# Antibody loop swaps against a molybdopterin synthase sulfur carrier subunit

The target was the molybdopterin synthase sulfur carrier subunit from an unclassified Salinivibrio: MIEIRFFGLLRERIGESVISLEVPTPLPVSELIKHLIEQNTAFLWLNDLDVISAVNHTIVESDFSINKNDEVAFFPPVTGG

Starting Fv, with heavy chain (HC) and light chain (LC) each numbered sequentially: VH: QVQLVQSGAEVKKPGSSVKVSCKASGGSVYNYIISWVRQAPGQGLEWMGWIIAEYGLENYAQKFQGRVIITADESSNTAYMELNSLKSEDTAVYYCAKMLTGGGGGERSTSEYALDIWGQGTMVTVSS VL: DIVLTQTPLSLPVSLGDQASISCRSSQSLLAANGNTYLHWYLQKPGQSPKLLIYKVSNRFSGVPDRFSGSGSGTDFTLKISRVEAEDLGVYFCSQINIYRPGTFGAGTKLELK

Predicted starting complex, target first:
């Protein structure tokens, strides 16, 4: 079981703030995103925007492996303006 | 136009602390990734850390971990870098800088991470 | 931490010369997303650094087209096709993103012969 949080504009566009997901681990962040999109196309926003990913409060690249009971967060890009 | 204006030069004794301010104009400090970089006299550039104030995220170079605190205040539109337990080796010019974003801004922005706007620098001299 | 080695450390030129500066990384700078976060800055005496090139080869707004960047993996190059007086100063390469500690090269001083 992993917990996934969505922040800012992503929360609004996806329509969820927190979800829990049972998936085999270890799992790269990129594969988690693919899995989410397969379940609901609302998650296409995760590929459409330059999102910031964090696992257990540490910013990670998309190839970082998620483990059981990890907390995953997705943030929209910083607007710069 | 975005500008970053830093607080004035400081002279400090070893063991004390310094807090350098970095006030943004032409934009909100909460919409940026703010980095801090220092340069000792006659030396190169050294990255210290960054803050993403909007998301409450921050990171520090290991060399400064435990001595540096980077914060931001939305109401004053100002970022801060506090360096504690000062040593003579901390004598340097301290810069704040924002990271470049691409795209048109807004939700479609991309992070490029280069430092596109720099403050004018703050000289901190640590001497006994 | 990733070490960036710049060569040469000093580059004497005449105005109008071509100049080339090398930056070599201790490990690949290719990120998982396919980007390479290698940037170039110019610092003139008494001034803050200014961004020239970001992500290897992208010229920052207002940077003349005589500046170009190239490279991949661990080897990167900044070129100036025709050096002008305003180009004199110290050039730094850097690798900076949010995923790992940022670092800078030691700098290359471009100066008149």
């Amino acid at each position: 079981m992993i917990e996934i949080r969505f922040f800012g504009l992503l929360r609004e566009r996806i329509g969820e703030s927190v979800i829990s997901l049972e998936v085999p681990t270890p799992l790269p962040v990129s594969e988690l995103i693919k899995h989410l999109i397969e379940q609901n196309t609302a998650f296409l926003w995760l590929n459409d925007l330059d999102v910031i990913s964090a696992v257990n409060h540490t910013i990670v690249e998309s190839d970082f492996s998620i483990n059981k009971n990890d907390e995953v967060a997705f943030f929209p890009p910083v607007t710069g303006g | 136009q975005v500008q970053l204006v830093q607080s004035g030069a400081e002279v400090k004794k070893p063991g004390s602390s310094v807090k350098v301010s970095c006030k943004a104009s032409g934009g909100s400090v909460y919409n940026y990734i703010i980095s801090w970089v220092r340069q000792a006299p006659g030396q190169g550039l050294e990255w210290m850390g960054w803050i993403i104030a909007e998301y409450g995220l921050e990171n520090y170079a290991q060399k400064f971990q435990g001595r540096v605190i980077i914060t931001a205040d939305e109401s004053s539109n100002t970022a801060y870098m506090e360096l504690n337990s000062l040593k003579s080796e901390d004598t340097a010019v301290y810069y704040c800088a924002k990271m470049l974003t691409g795209g048109g801004g807004g939700e479609r922005s991309t992070s490029e991470y280069a430092l596109d706007i720099w403050g004018q620098g703050t000289m901190v001299t640590v001497s006994s | 931490d990733i070490v960036l080695t710049q060569t040469p450390l000093s580059l004497p030129v005449s105005l109008g010369d071509q100049a080339s500066i090398s930056c070599r990384s201790s490990q690949s700078l290719l990120a998982a997303n396919g980007n390479t976060y290698l940037h170039w800055y110019l610092q003139k005496p008494g001034q803050s650094p200014k961004l020239l090139i970001y992500k290897v080869s992208n010229r920052f707004s207002g940077v003349p087209d005589r500046f170009s960047g190239s490279g991949s993996g661990t080897d990167f190059t900044l070129k100036i096709s025709r050096v002008e007086a305003e180009d004199l100063g110290v050039y730094f390469c850097s690798q900076i993103n949010i995923y790992r500690p940022g670092t800078f090269g030691a700098g290359t001083k471009l100066e008149l012969k």

All structures and binding changes here were computed, with nothing measured at the bench.

## The target's tail and the Ile52/Ile59 patch

Round 1 tried HC Y32S, and predicted binding was essentially unchanged. In CDR-H1, Tyr32 had rested against Gly80 in the target's C-terminal tail, while serine only grazed Val78 and Gly80. The ring was apparently dispensable, but the starting design remained the parent.

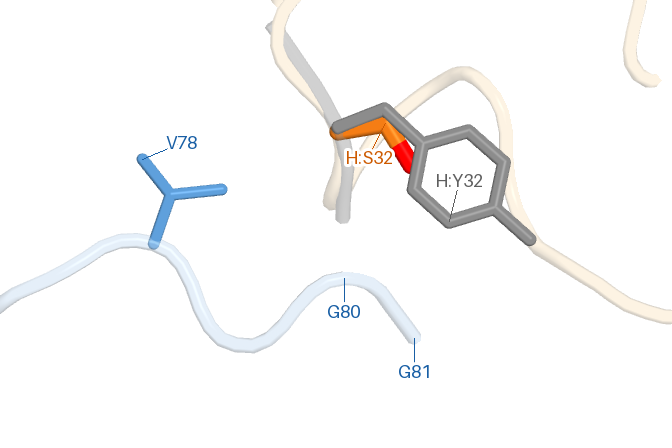
HC Y32S near target Val78, Gly80 and Gly81, with the old side chain gray, the new one orange and target residues blue. Throughout, dashed lines are the polar contacts of just the one model drawn; the text follows the consensus of the predictions, so the two can differ.

Round 2 altered the parent by LC I98S, and its modelled grip loosened drastically. Ile98 in CDR-L3 had sat against target Ile52 and Ile59. The variant had no reliable placement on the target, but a small hydroxyl side chain would plausibly leave that greasy patch uncovered.

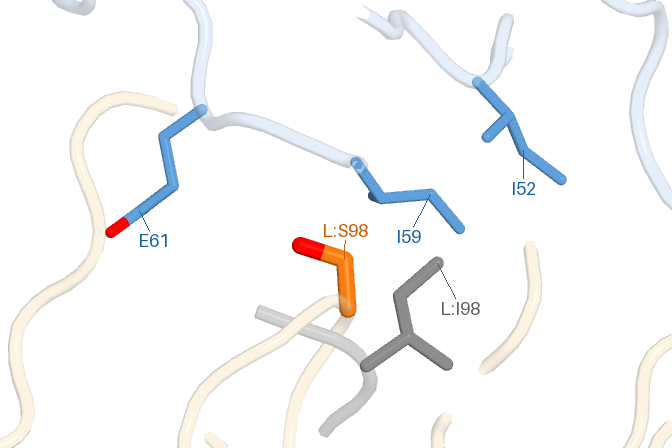
LC I98S, overlaid on the parent's pose, with target Ile52, Ile59 and Glu61.

When HC T101W was introduced in round 3, predicted binding weakened. Thr101 in CDR-H3 had touched target Gly80. Tryptophan spread across Pro77 to Gly80 and hydrogen-bonded to the Thr79 backbone. However, HC Ser109 lost its own bond to that backbone, and HC Glu107 lost target Leu9 and Arg13. The bulky ring may have gained its contacts by disturbing the rest of the loop.

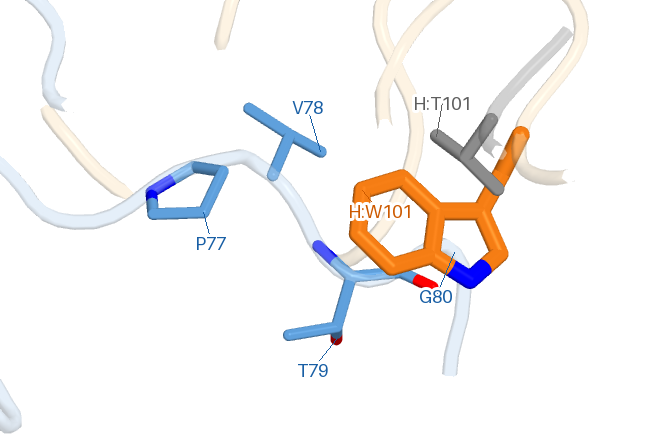
HC T101W with target Pro77, Val78, Thr79 and Gly80.

## Around target Glu61 and Arg13

Binding-wise, round 4's LC Y99I variant was predicted to be impaired. Tyr99 in CDR-L3 had lain along target Ile59, Val60 and Glu61, and isoleucine kept only the latter two. The ring's reach to Ile59 probably mattered more than being hydrophobic alone.

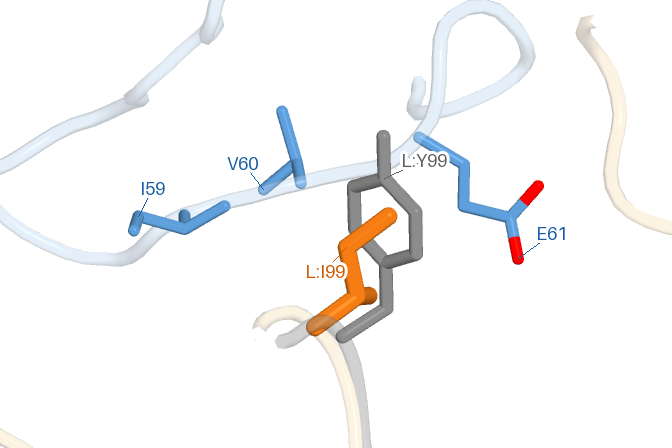
LC Y99I with target Ile59, Val60 and Glu61.

Round 5 made LC A32S in CDR-L1, which loosened the computed hold. Ala32 had nestled against target Glu61 and Asp63, with its backbone hydrogen-bonded to Glu61. Serine kept that bond and added another to Glu61, but lost the packing. An exposed hydrogen bond competes with water, so it may have been poor compensation for a snug methyl group.

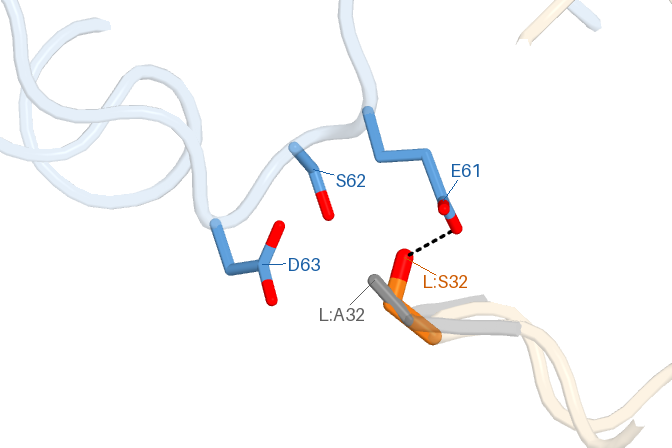
LC A32S with target Glu61, Ser62 and Asp63.

With HC E107L in round 6, predicted binding stayed about level, and the parent was kept. Glu107 in CDR-H3 had touched target Leu9 and formed a salt bridge with Arg13. Leucine lay against Leu9, Arg13 and Leu49, so nonpolar contact seemed able to stand in for the charge pair.

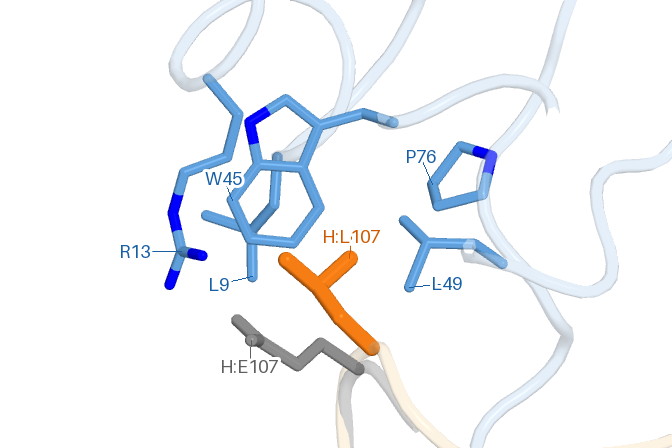
HC E107L with target Leu9, Arg13, Trp45, Leu49 and Pro76.

## HC position 52, CDR-H3 and CDR-L1

Round 7's HC I52V variant was severely impaired in the prediction. The binder's Ile52, in CDR-H2, had only brushed target Ile52, Ile59 and Val78. Valine retained a faint touch on Val78, and LC Ala32 stopped packing against target Glu61. These modest changes did not really explain such a large drop.

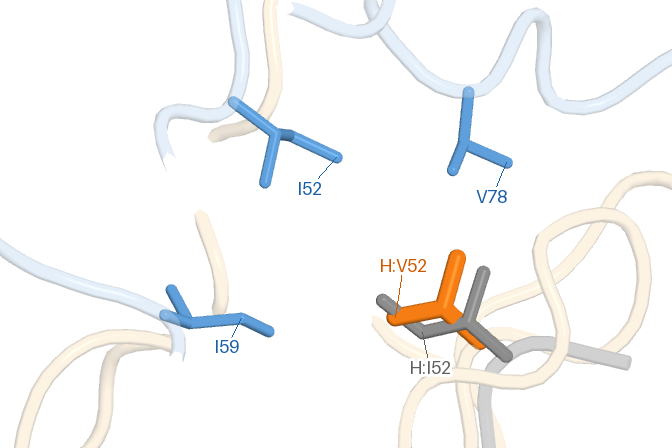
HC I52V with target Ile52, Ile59 and Val78.

Round 8 trimmed the same position further with HC I52A, and the expected grip was again far looser. Alanine made no lasting contact with the target, and a new hydrogen bond from HC Tyr55 to the target's Pro77 backbone did not rescue it. Isoleucine may have been filling space or supporting CDR-H2 in a way its light contacts understated.

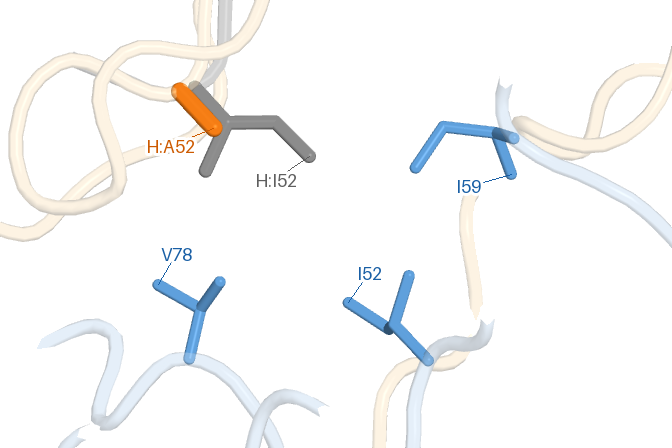
HC I52A with target Ile52, Ile59 and Val78.

Introducing HC S111K in round 9 weakened predicted binding. The backbone of Ser111 in CDR-H3 had hydrogen-bonded to target Asp50. Lysine leaned on Asp50 without that bond or a salt bridge, while HC Glu107 lost target Leu9 and Arg13 and HC Ser109 lost its bond to Thr79. The long side chain probably shifted the loop, despite having the complementary charge.

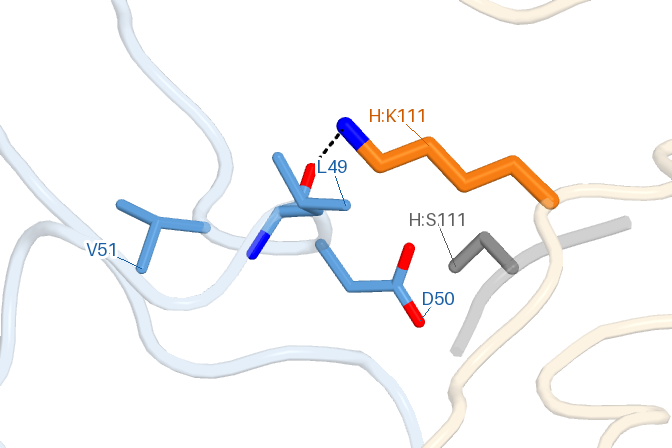
HC S111K with target Leu49, Asp50 and Val51.

Round 10's LC A31L variant showed improved predicted binding and became the parent. Ala31 in CDR-L1 had hardly reached target Glu61, whereas leucine settled against it, plausibly using the nonpolar stretch of the glutamate side chain. Contacts also shifted along the target's tail, where HC Tyr55 picked up Val78 and HC Thr101 replaced HC Ser109 in bonding to Thr79, so the benefit may not have been purely local.

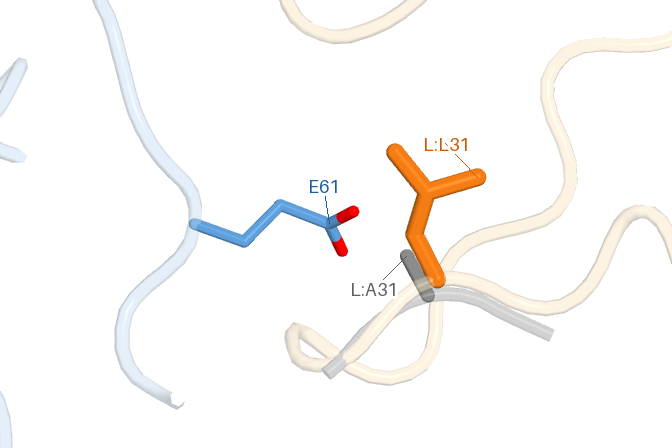
LC A31L with target Glu61.

## CDR-H2 and the surface around target Phe75

Round 11 altered the new parent by HC I52Y, sharply loosening its modelled grip. Both the isoleucine and the tyrosine contacted target Val78, but in the variant HC Asn31 lost its backbone hydrogen bond to Gly80 and its packing on Gly80 and Gly81. The ring may have displaced the tail. With smaller and larger residues both faring badly, this position appeared to need a close shape match.

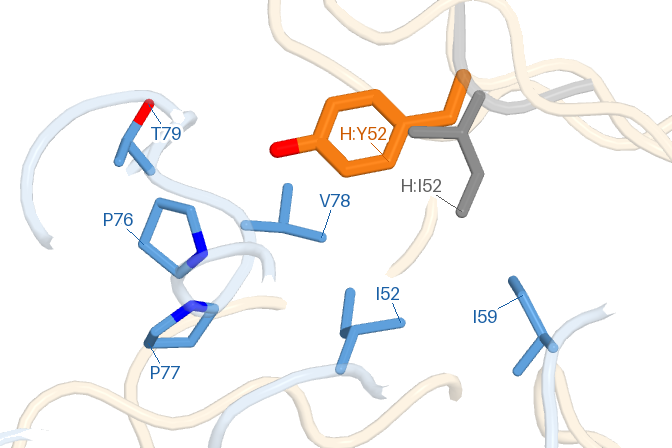
HC I52Y with target Ile52, Ile59 and Pro76 through Thr79.

When HC Y55M went in for round 12, computed binding fell. Tyr55 had covered target Phe75, Pro76 and Val78 and hydrogen-bonded to the Pro76 backbone. Methionine reached only target Ile52 and Phe75. Tyrosine likely suited this spot by combining a flat face with a hydroxyl, though the swap could not separate the two.

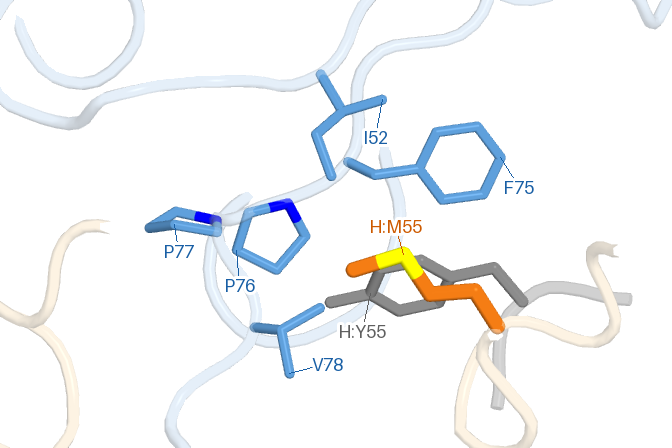
HC Y55M with target Ile52, Phe75, Pro76, Pro77 and Val78.

Round 13's HC L57F variant was predicted to bind better and took over as parent, with LC Leu31 retained. Leu57 had contacted target Ile59 and Phe75. Phenylalanine kept both and extended to Ala54 and His57, while HC Tyr55 gained target Ile52. The broader ring seemed to cover this largely nonpolar surface more fully.

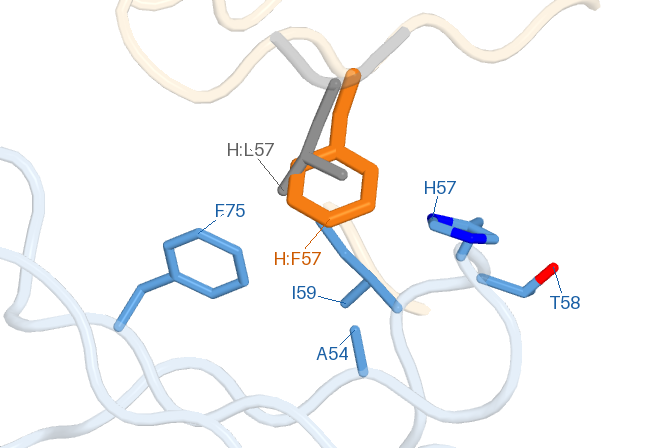
HC L57F with target Ala54, His57, Thr58, Ile59 and Phe75.

## CDR-L3 and the target's tail

Round 14 made LC I98Q, and the predicted hold became far weaker. As with serine, no dependable pose emerged to replace the isoleucine's contacts with target Ile52 and Ile59. Glutamine is much closer to isoleucine in size, which suggested that the patch needed nonpolar character as well as bulk.

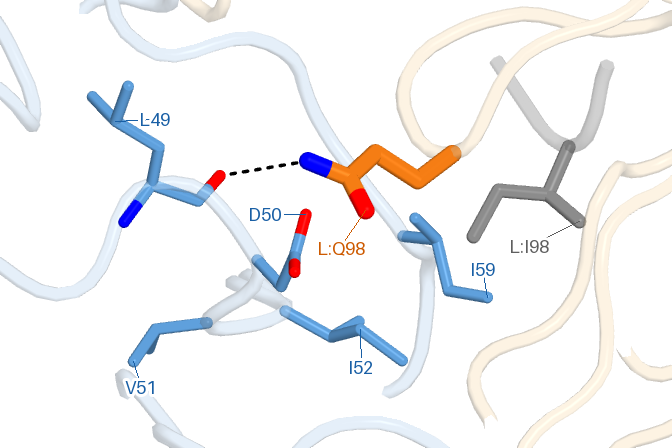
LC I98Q with target Leu49 through Ile52, and Ile59.

Introducing HC Y32N in round 15 strengthened predicted binding, and the swap was carried forward with the earlier two. Asparagine kept tyrosine's contact with target Gly80 and added a hydrogen bond to the Gly81 backbone. HC Ser28 also gained a backbone-to-backbone bond with Gly81. Glycines offer mostly main chain, so an amide probably suited them. Serine, neutral on an earlier parent, may have been too short to do the same.

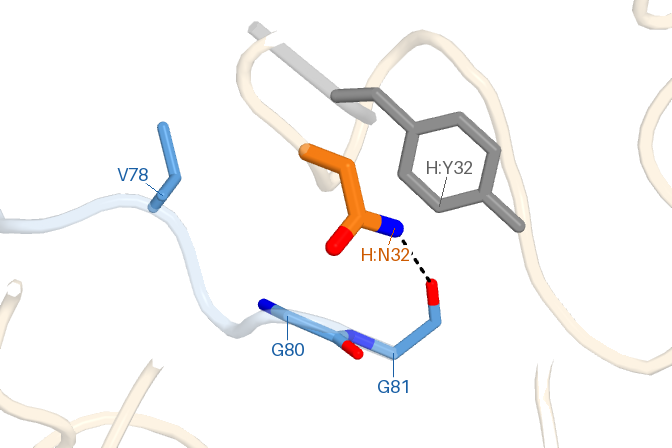
HC Y32N with target Val78, Gly80 and Gly81.

Round 16's HC T101V variant was about unchanged in predicted binding and was not adopted. Valine touched target Val78 in place of threonine's contact with Gly80, and HC Ser109 stopped packing against Thr79. Alongside the tryptophan result, this suggested that compact size mattered more here than the hydroxyl.

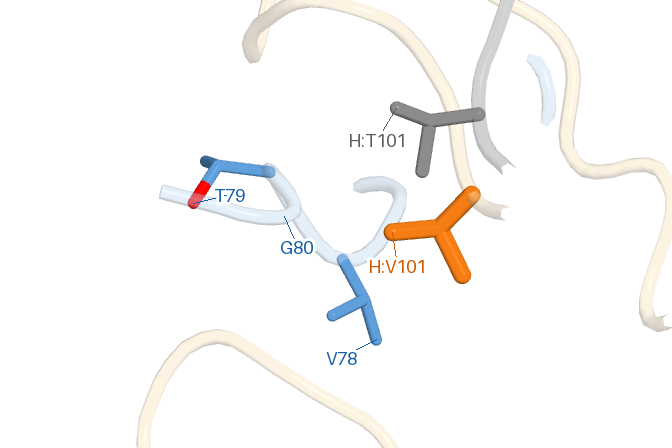
HC T101V with target Val78, Thr79 and Gly80.

## What the target wanted from a binder

The best design carried LC A31L + HC L57F + HC Y32N and was predicted to bind far better than the start, with a confidently modelled interface.

Its sequence: VH: QVQLVQSGAEVKKPGSSVKVSCKASGGSVYNNIISWVRQAPGQGLEWMGWIIAEYGFENYAQKFQGRVIITADESSNTAYMELNSLKSEDTAVYYCAKMLTGGGGGERSTSEYALDIWGQGTMVTVSS VL: DIVLTQTPLSLPVSLGDQASISCRSSQSLLLANGNTYLHWYLQKPGQSPKLLIYKVSNRFSGVPDRFSGSGSGTDFTLKISRVEAEDLGVYFCSQINIYRPGTFGAGTKLELK

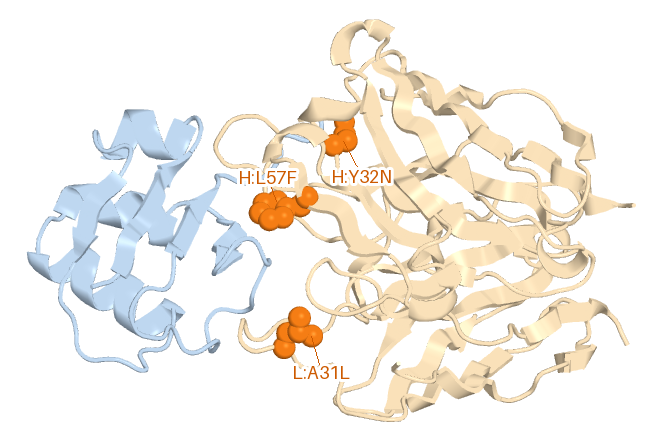
The whole final complex, with the target pale blue, the binder pale orange and the side chains that differ from the start as orange spheres.

The predictions favored nonpolar cover over target Ile52, Ile59 and Phe75, supplied by isoleucine at LC 98, tyrosine at LC 99 and HC 55, and phenylalanine at HC 57. HC 52 favored isoleucine over every replacement tried, despite its sparse contacts. Around target Glu61, leucine at LC 31 and alanine at LC 32 did best. The glycine tail favored backbone hydrogen bonds from CDR-H1, helped by asparagine at HC 32. There was some freedom at HC 101 (threonine or valine) and HC 107 (glutamate or leucine).

The predictions argued most strongly against polar residues at LC 98 and size changes at HC 52. They also disfavored losing the tyrosines at HC 55 and LC 99, serine at LC 32, and large side chains at HC 101 or HC 111, where a swap cost contacts elsewhere in CDR-H3.